# Side-chain preferences of a helical minibinder against a dinitrogenase cofactor biosynthesis protein

The target was a dinitrogenase iron-molybdenum cofactor biosynthesis domain-containing protein, or possibly one domain of it: MKRIALSCDGGFGLEASLSPHFGRCPFYVLVDVTDDQIAGFQVVKNPYFPNHQPGVIPQFIHSQKANVMIAGGMGPRAIDFFAQFGIDVATGVQGKVRDIVEAYLRGEIQGIVACEHHGQDHGCEEERR

The starting design was a minibinder of 63 residues: SEEEKKKIIREILSELEVRMSAIERYSQKELKKKGLNPSDVKAAEKEYKALWFAYEDLEELLQ

This is the structural model for those sequences.
């Protein structure tokens, strides 16, 4: 089972719009995936309002047992925090949560596979090969 | 006075909380329905986000 966290502009679950920023958003949706299918979801309010400190949002997402974080954008410091928690990140994504999760399950989310620039960041696992 | 200004700010924050809670209840109700109208969802998201940022700005004035 995999859990995907998505930053959201509203509390409409799978029908919510993805928020442009991972941390300055009113809600998160936690989507549970089993056998490449959506098994369920939860809507949670963002408890850190406003987000003034780096690390508190990644720690919160980790505490929710998420394996993946998807948002419209996040900075390199946030990416580093998620990496420390073993959470895969995707940015540069927009649209409805349901559509994004379904595209992710089909392997169609480009931002998850590639580093922020065309793969020259040594933070990518492919660099180790 | 500063105390009178803070009292007015607190009253406005209370009204924002009422509005935000109403939108939260609306979204919870709509989660149980089929066929959510995308334009209604987008409108509610826009209003909630505006209220949320307004709340943040006003709360900062009480610091």
């Amino acid at each position: 089972m995999k859990r995907i966290a998505l930053s959201c502009d509203g509390g409409f679950g799978l029908e919510a719009s993805l928020s442009p920023h991972f941390g300055r958003c009113p809600f998160y949706v936690l989507v549970d995936v089993t056998d490449d299918q959506i098994a369920g979801f939860q809507v949670v309010k963002n408890p850190y309002f406003p987000n003034h400190q780096p690390g508190v949002i990644p720690q919160f997402i980790h505490s929710q047992k998420a394996n993946v974080m998807i948002a419209g954008g996040m900075g390199p410091r946030a990416i580093d925090f998620f990496a420390q928690f073993g959470i895969d990140v995707a940015t540069g994504v927009q649209g409805k949560v349901r559509d994004i999760v379904e595209a992710y399950l089909r392997g169609e989310i480009q931002g998850i596979v590639a580093c922020e620039h065309h793969g020259q960041d040594h933070g990518c696992e492919e660099e180790r090969r | 006075s500063e105390e009178e200004k803070k009292k007015i700010i607190r009253e406005i924050l209370s009204e924002l909380e009422v509005r935000m809670s109403a939108i939260e209840r609306y979204s919870q109700k709509e989660l149980k329905k089929k066929g959510l109208n995308p334009s209604d969802v987008k409108a509610a998201e826009k209003e909630y986000k505006a209220l949320w940022f307004a709340y943040e700005d006003l709360e900062e004035l009480l610091q």

All structures and outcomes here came from structure prediction, not measurement, and real binding may differ.

The site consisted mostly of loops, with a few strand residues alongside, and the binder laid two helices across it. At one end, target F12 projected from a glycine-rich loop into a cluster of binder residues: Y26, S27, E30 and L31 from the first helix, and V41, A44 and E45 from the second. The second helix continued past target D9, P26 and F27 toward target R24, F49 and P50. Three salt bridges joined the chains, binder E24 to target K45, binder K49 to target D9, and binder E56 to target R24.

Every substitution was in the binder. Each mutant was made from, and compared with, the best design at that point, here called the parent.

## 1. E45H

E45H, in the second helix, was strongly disfavored by the calculation. The parent's glutamate had lain against target D9, F12 and S17, hydrogen bonding to both the backbone and the side chain of S17. With histidine the binder could not be placed reliably, so there were no new contacts to read. A carboxylate can accept several hydrogen bonds at once, an arrangement the imidazole probably could not reproduce.

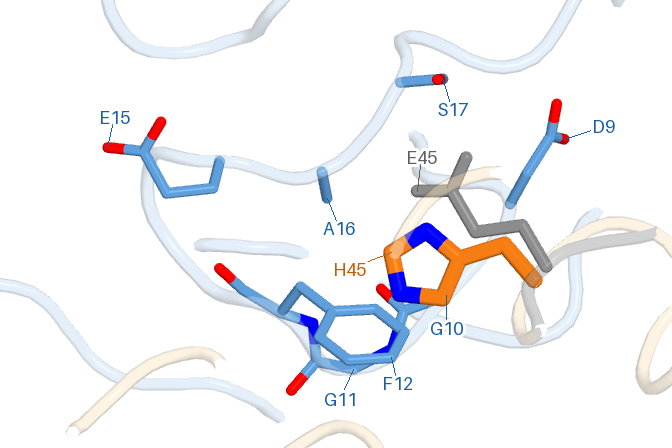
E45H laid onto the parent's pose, with the old side chain in gray, the new one in orange, and target residues including D9, F12 and S17 in blue. Here and below, any dashes link polar atoms that lie close in one sampled model; a bond that most other predictions lack is treated as absent in the text.

## 2. Y55F and E59D

Pairing Y55F with E59D, late in the second helix, left the calculation indifferent, and the parent was kept. Binder Y55 had rested on target F49, which E59 only grazed. Neither replacement held a steady contact, and binder E56 also lost its packing on that ring. These contacts with target F49 apparently counted for little.

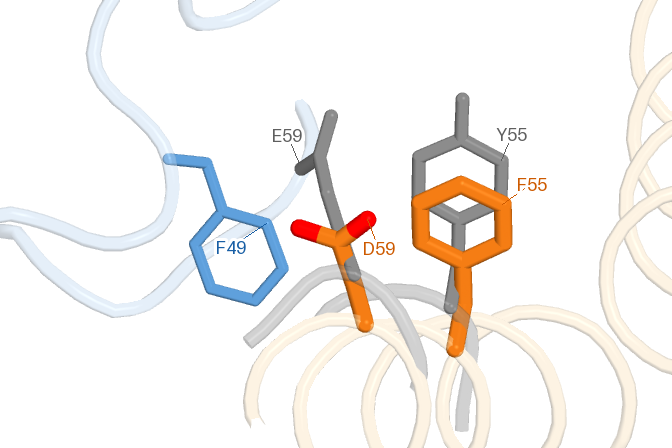
Y55F and E59D beside target F49.

## 3. S27L

The calculation strongly disfavored S27L, in the first helix. The serine had sat against target G11 and F12 and made a hydrogen bond to the G11 backbone, whereas the leucine mutant had no dependable pose. A glycine lets a partner come very close to the main chain, and a small side chain probably suited that approach better.

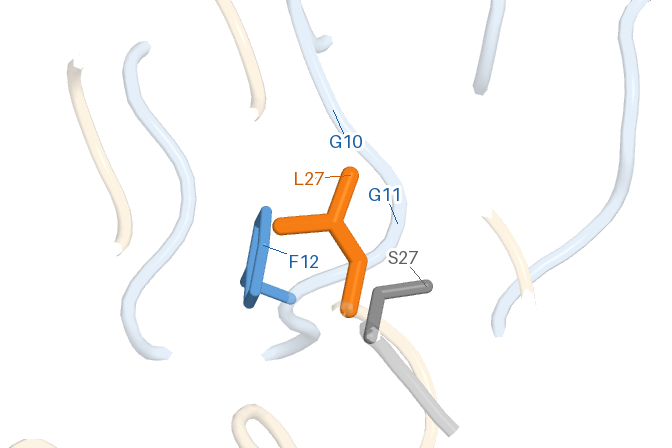
S27L superimposed on the parent's pose, with target G10, G11 and F12.

## 4. F53K

F53K, in the second helix, was disfavored. The phenylalanine had only brushed target R24, and the lysine made no lasting contact, so the contacts explained little. The ring may have mattered by supporting neighboring side chains within the binder.

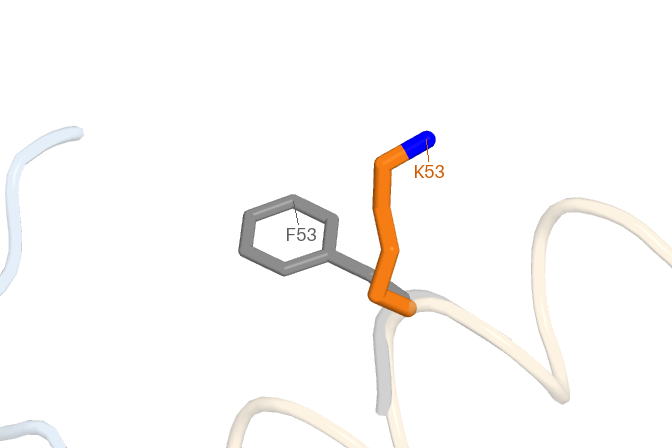
F53K, with the parent laid onto the mutant's pose and no target residue near enough to draw.

## 5. E45Y and F53D

Together, E45Y and F53D in the second helix were strongly disfavored. The mutant gave up the carboxylate that bonded to target S17 and the ring near target R24, and no trustworthy complex emerged. Given the result for E45H, loss of the glutamate was a likely cause, although this mutant could not separate the two substitutions.

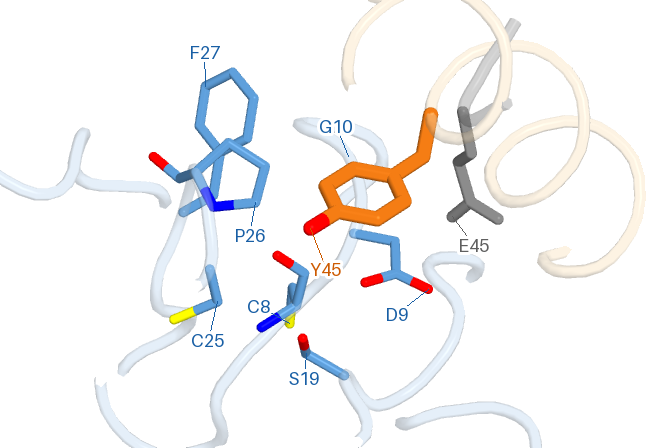
E45Y laid onto the parent's pose, among target residues including D9, C25, P26 and F27.

## 6. V41L

Adding one carbon with V41L, early in the second helix, was disfavored by the calculation. Both valine and leucine leaned on target F12, so no change of partner accounted for the result. The shorter valine may simply have fitted better among the side chains surrounding that ring.

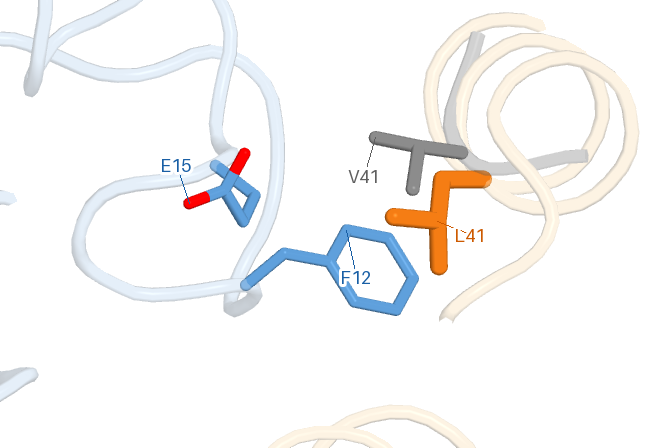
V41L with target F12 and E15.

## 7. L36F

The calculation disfavored L36F, in the loop between the binder's helices. Leucine had touched target E15, and phenylalanine kept that contact while also reaching target F12. The extra contact brought no net benefit, perhaps because a broad, rigid ring was awkward to accommodate there.

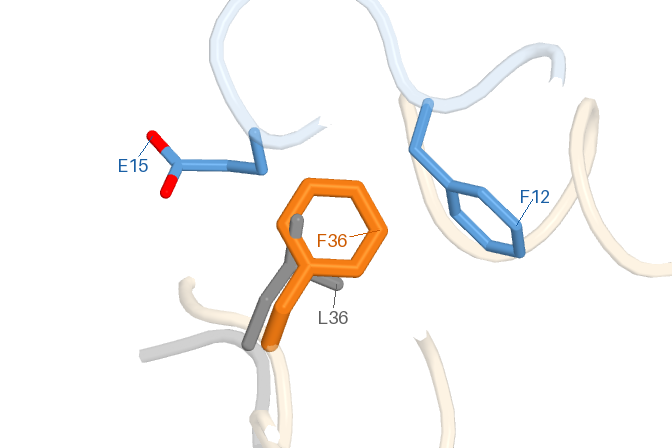
L36F next to target F12 and E15.

## 8. F53D

On its own, F53D was disfavored. Like the phenylalanine, the aspartate only skimmed target R24, and it formed no salt bridge despite the complementary charge. Elsewhere, binder E59 gained a contact with target P50, while binder K49 lost its salt bridge to target D9. With both charges now disfavored at binder position 53, a nonpolar ring seemed preferable. This penalty was milder than that of mutant 5, which pointed to E45Y for the additional damage there.

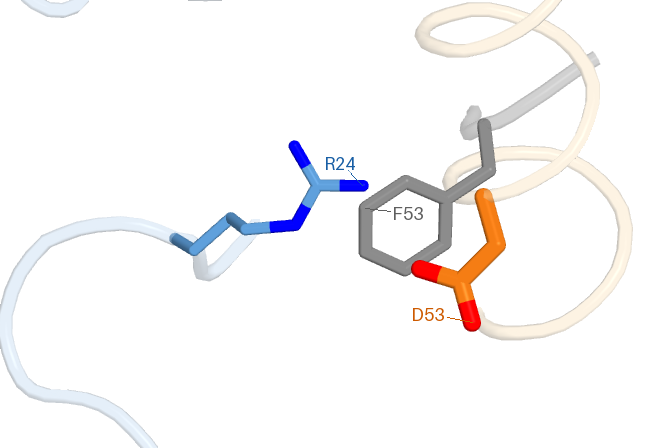
F53D near target R24.

## 9. Y48R and Y55R

Two arginines in the second helix, Y48R and Y55R, were strongly disfavored. Binder Y48 had covered target P26 and F27, and Y55 had met target F49. The mutant could not be docked with any confidence. Bringing charge onto these nonpolar surfaces was a plausible cause, but neither arginine was tested alone.

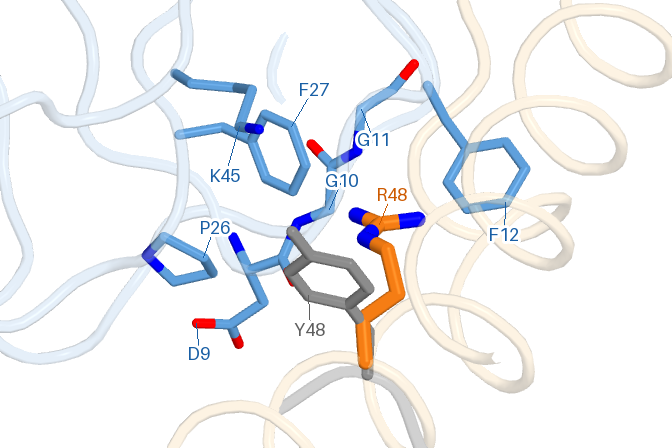
Y48R placed on the parent's pose, with target residues including F12, P26, F27 and K45.

## 10. K49L

K49L, midway along the second helix, was favored by the calculation, and this mutant became the parent. The lysine had lain against target D9 and formed a salt bridge with it. Leucine stayed in contact with D9 and also reached target P26, although the carboxylate of binder E45 now sat close to that of target D9. Nonpolar packing on the proline seemed to outweigh both the lost ion pair and the possible repulsion. Surface salt bridges often yield little, since both charges must shed water to form them.

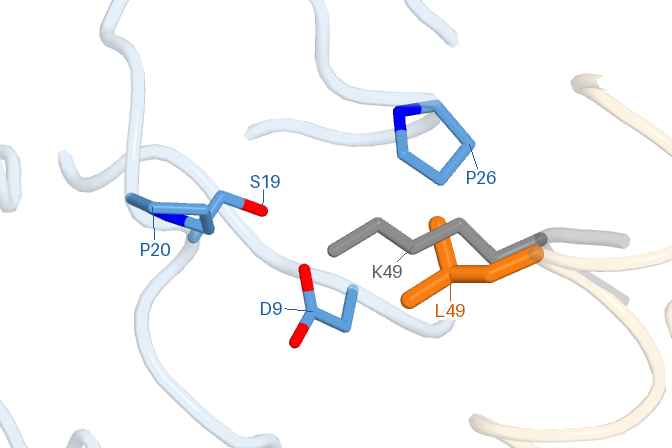
K49L with target D9, S19, P20 and P26.

## 11. E24W

In the first helix, E24W was strongly disfavored. The glutamate had packed against target K45 and paired with its charge. Tryptophan touched more of the target, reaching G11, F27 and V43 as well as K45, but the salt bridge was gone and the binder moved on the site. The indole probably won its contacts at the expense of the overall fit, and the lost charge may have added to the cost.

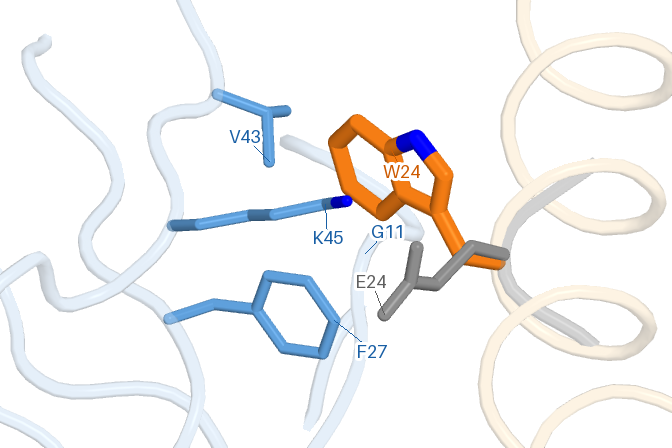
E24W among target G11, F27, V43 and K45.

## 12. W52F and E59W

The calculation favored W52F combined with E59W, and both second-helix substitutions were carried forward with K49L. Binder F52 retained all of the tryptophan's partners, target R24, C25, P26 and F49, so the smaller ring appeared sufficient. In the parent, binder E59 had contacted target P50, and W59 extended this to target N51. A broad indole can pack well on proline, but the gain could not be assigned to either substitution alone.

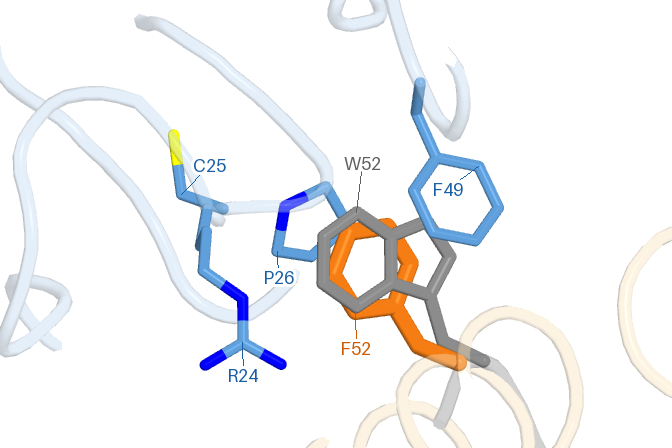
W52F against target R24, C25, P26 and F49.

## 13. F52K

Replacing the new ring through F52K was strongly disfavored. Phenylalanine had nestled among target R24, C25, P26 and F49, and with lysine the prediction settled on no reliable pose. Since both aromatics had been accommodated, this patch probably called for a flat hydrophobic group. A positive charge beside target R24 may have made matters worse.

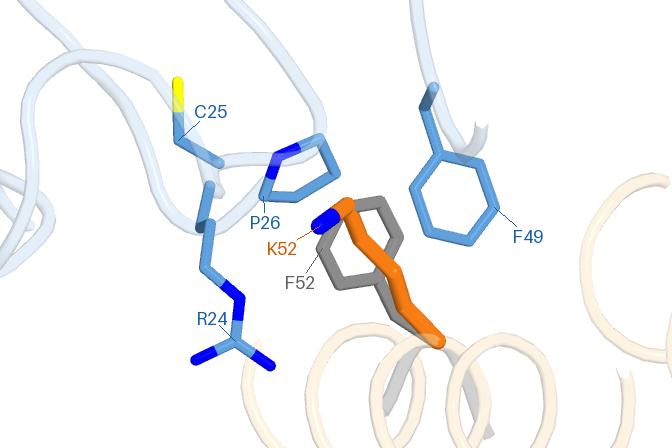
F52K overlaid on the parent's pose, with target R24, C25, P26 and F49.

## 14. K42Q

K42Q, early in the second helix, was neither favored nor disfavored, and it was not retained. The parent's lysine had made a hydrogen bond to target S17, whereas the glutamine had no persistent partner. A bond from the tip of a long, flexible side chain competes with water, and this one appeared dispensable.

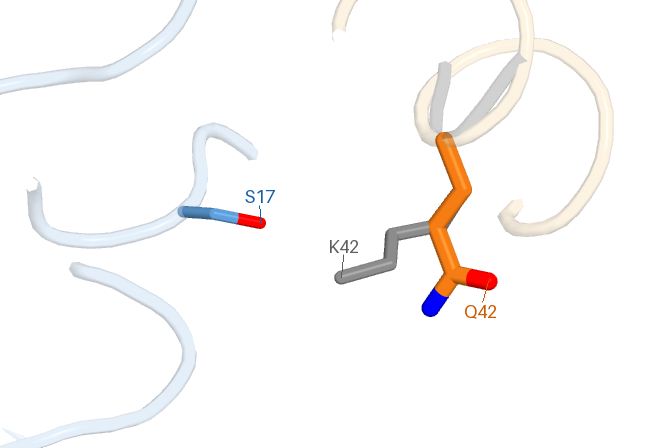
K42Q beside target S17.

## 15. L36M

Back in the binder's loop, L36M was favored and joined the substitutions in the parent. Methionine kept the leucine's contact with target E15 and added target F12, while far along the second helix binder E56 picked up target H52. Phenylalanine at position 36 had reached the same two partners, in an earlier parent, and had been disfavored. The difference may have lain in shape, since a slender, flexible methionine can adapt to a space that a ring cannot.

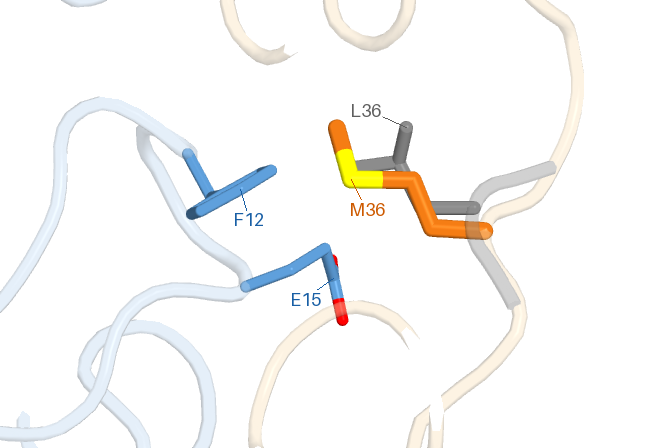
L36M with target F12 and E15.

## 16. S27F and A43K

The combination of S27F in the first helix and A43K in the second was disfavored. Binder S27 had contacted target G11 and F12. The new ring added target G10 and target F27, and binder L31 gained target V43. Neither alanine nor lysine at binder position 43 engaged the target steadily, making S27F the likelier cause, though it was not isolated. Bulk alone could not explain position 27, because the smaller leucine had drawn a heavier penalty in the starting design.

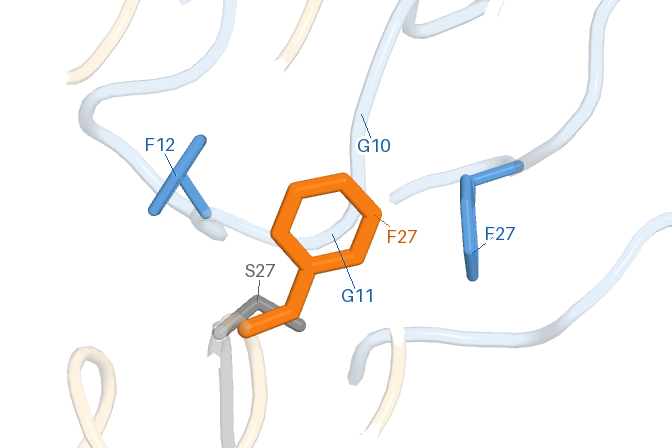
Binder S27F with target G10, G11, F12 and F27.

## The final design

The best design was mutant 15, which carried L36M, K49L, W52F and E59W and was strongly favored by the calculation over the start.

Its sequence was: SEEEKKKIIREILSELEVRMSAIERYSQKELKKKGMNPSDVKAAEKEYLALFFAYEDLWELLQ

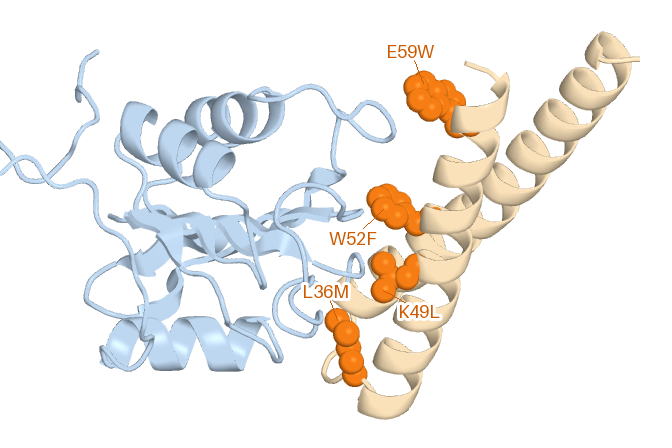
The whole final complex, with the target in pale blue, the binder in pale orange, and side chains that differ from the start as orange spheres.

## What the target wanted from a binder

The predictions favored a snug enclosure of target F12, with a small serine at binder position 27, a compact valine at 41 and a flexible methionine at 36. Binder Y26, E30, L31 and A44 completed the enclosure but were never varied. Among the polar residues, the predictions favored keeping binder E45, hydrogen bonded to target S17, and binder E24, paired with target K45.

Around target P26 the preference was for nonpolar surface, with leucine at binder position 49 and an aromatic ring at 52. Phenylalanine was also preferred to either charge at 53. Binder Y48 on target P26 and F27, and binder W59 on target P50, fitted the same pattern, though the evidence for both came only from double mutants. Binder K42 and the hydroxyl of Y55 appeared to matter little.

The substitutions to avoid, by these predictions, were rings in place of binder E24 or E45, lysine at 52, arginines at 48 and 55 together, larger side chains at 27 or 41, and phenylalanine at 36. Several disfavored mutants touched more of the target than their parents had, so fit appeared to count for more than reach.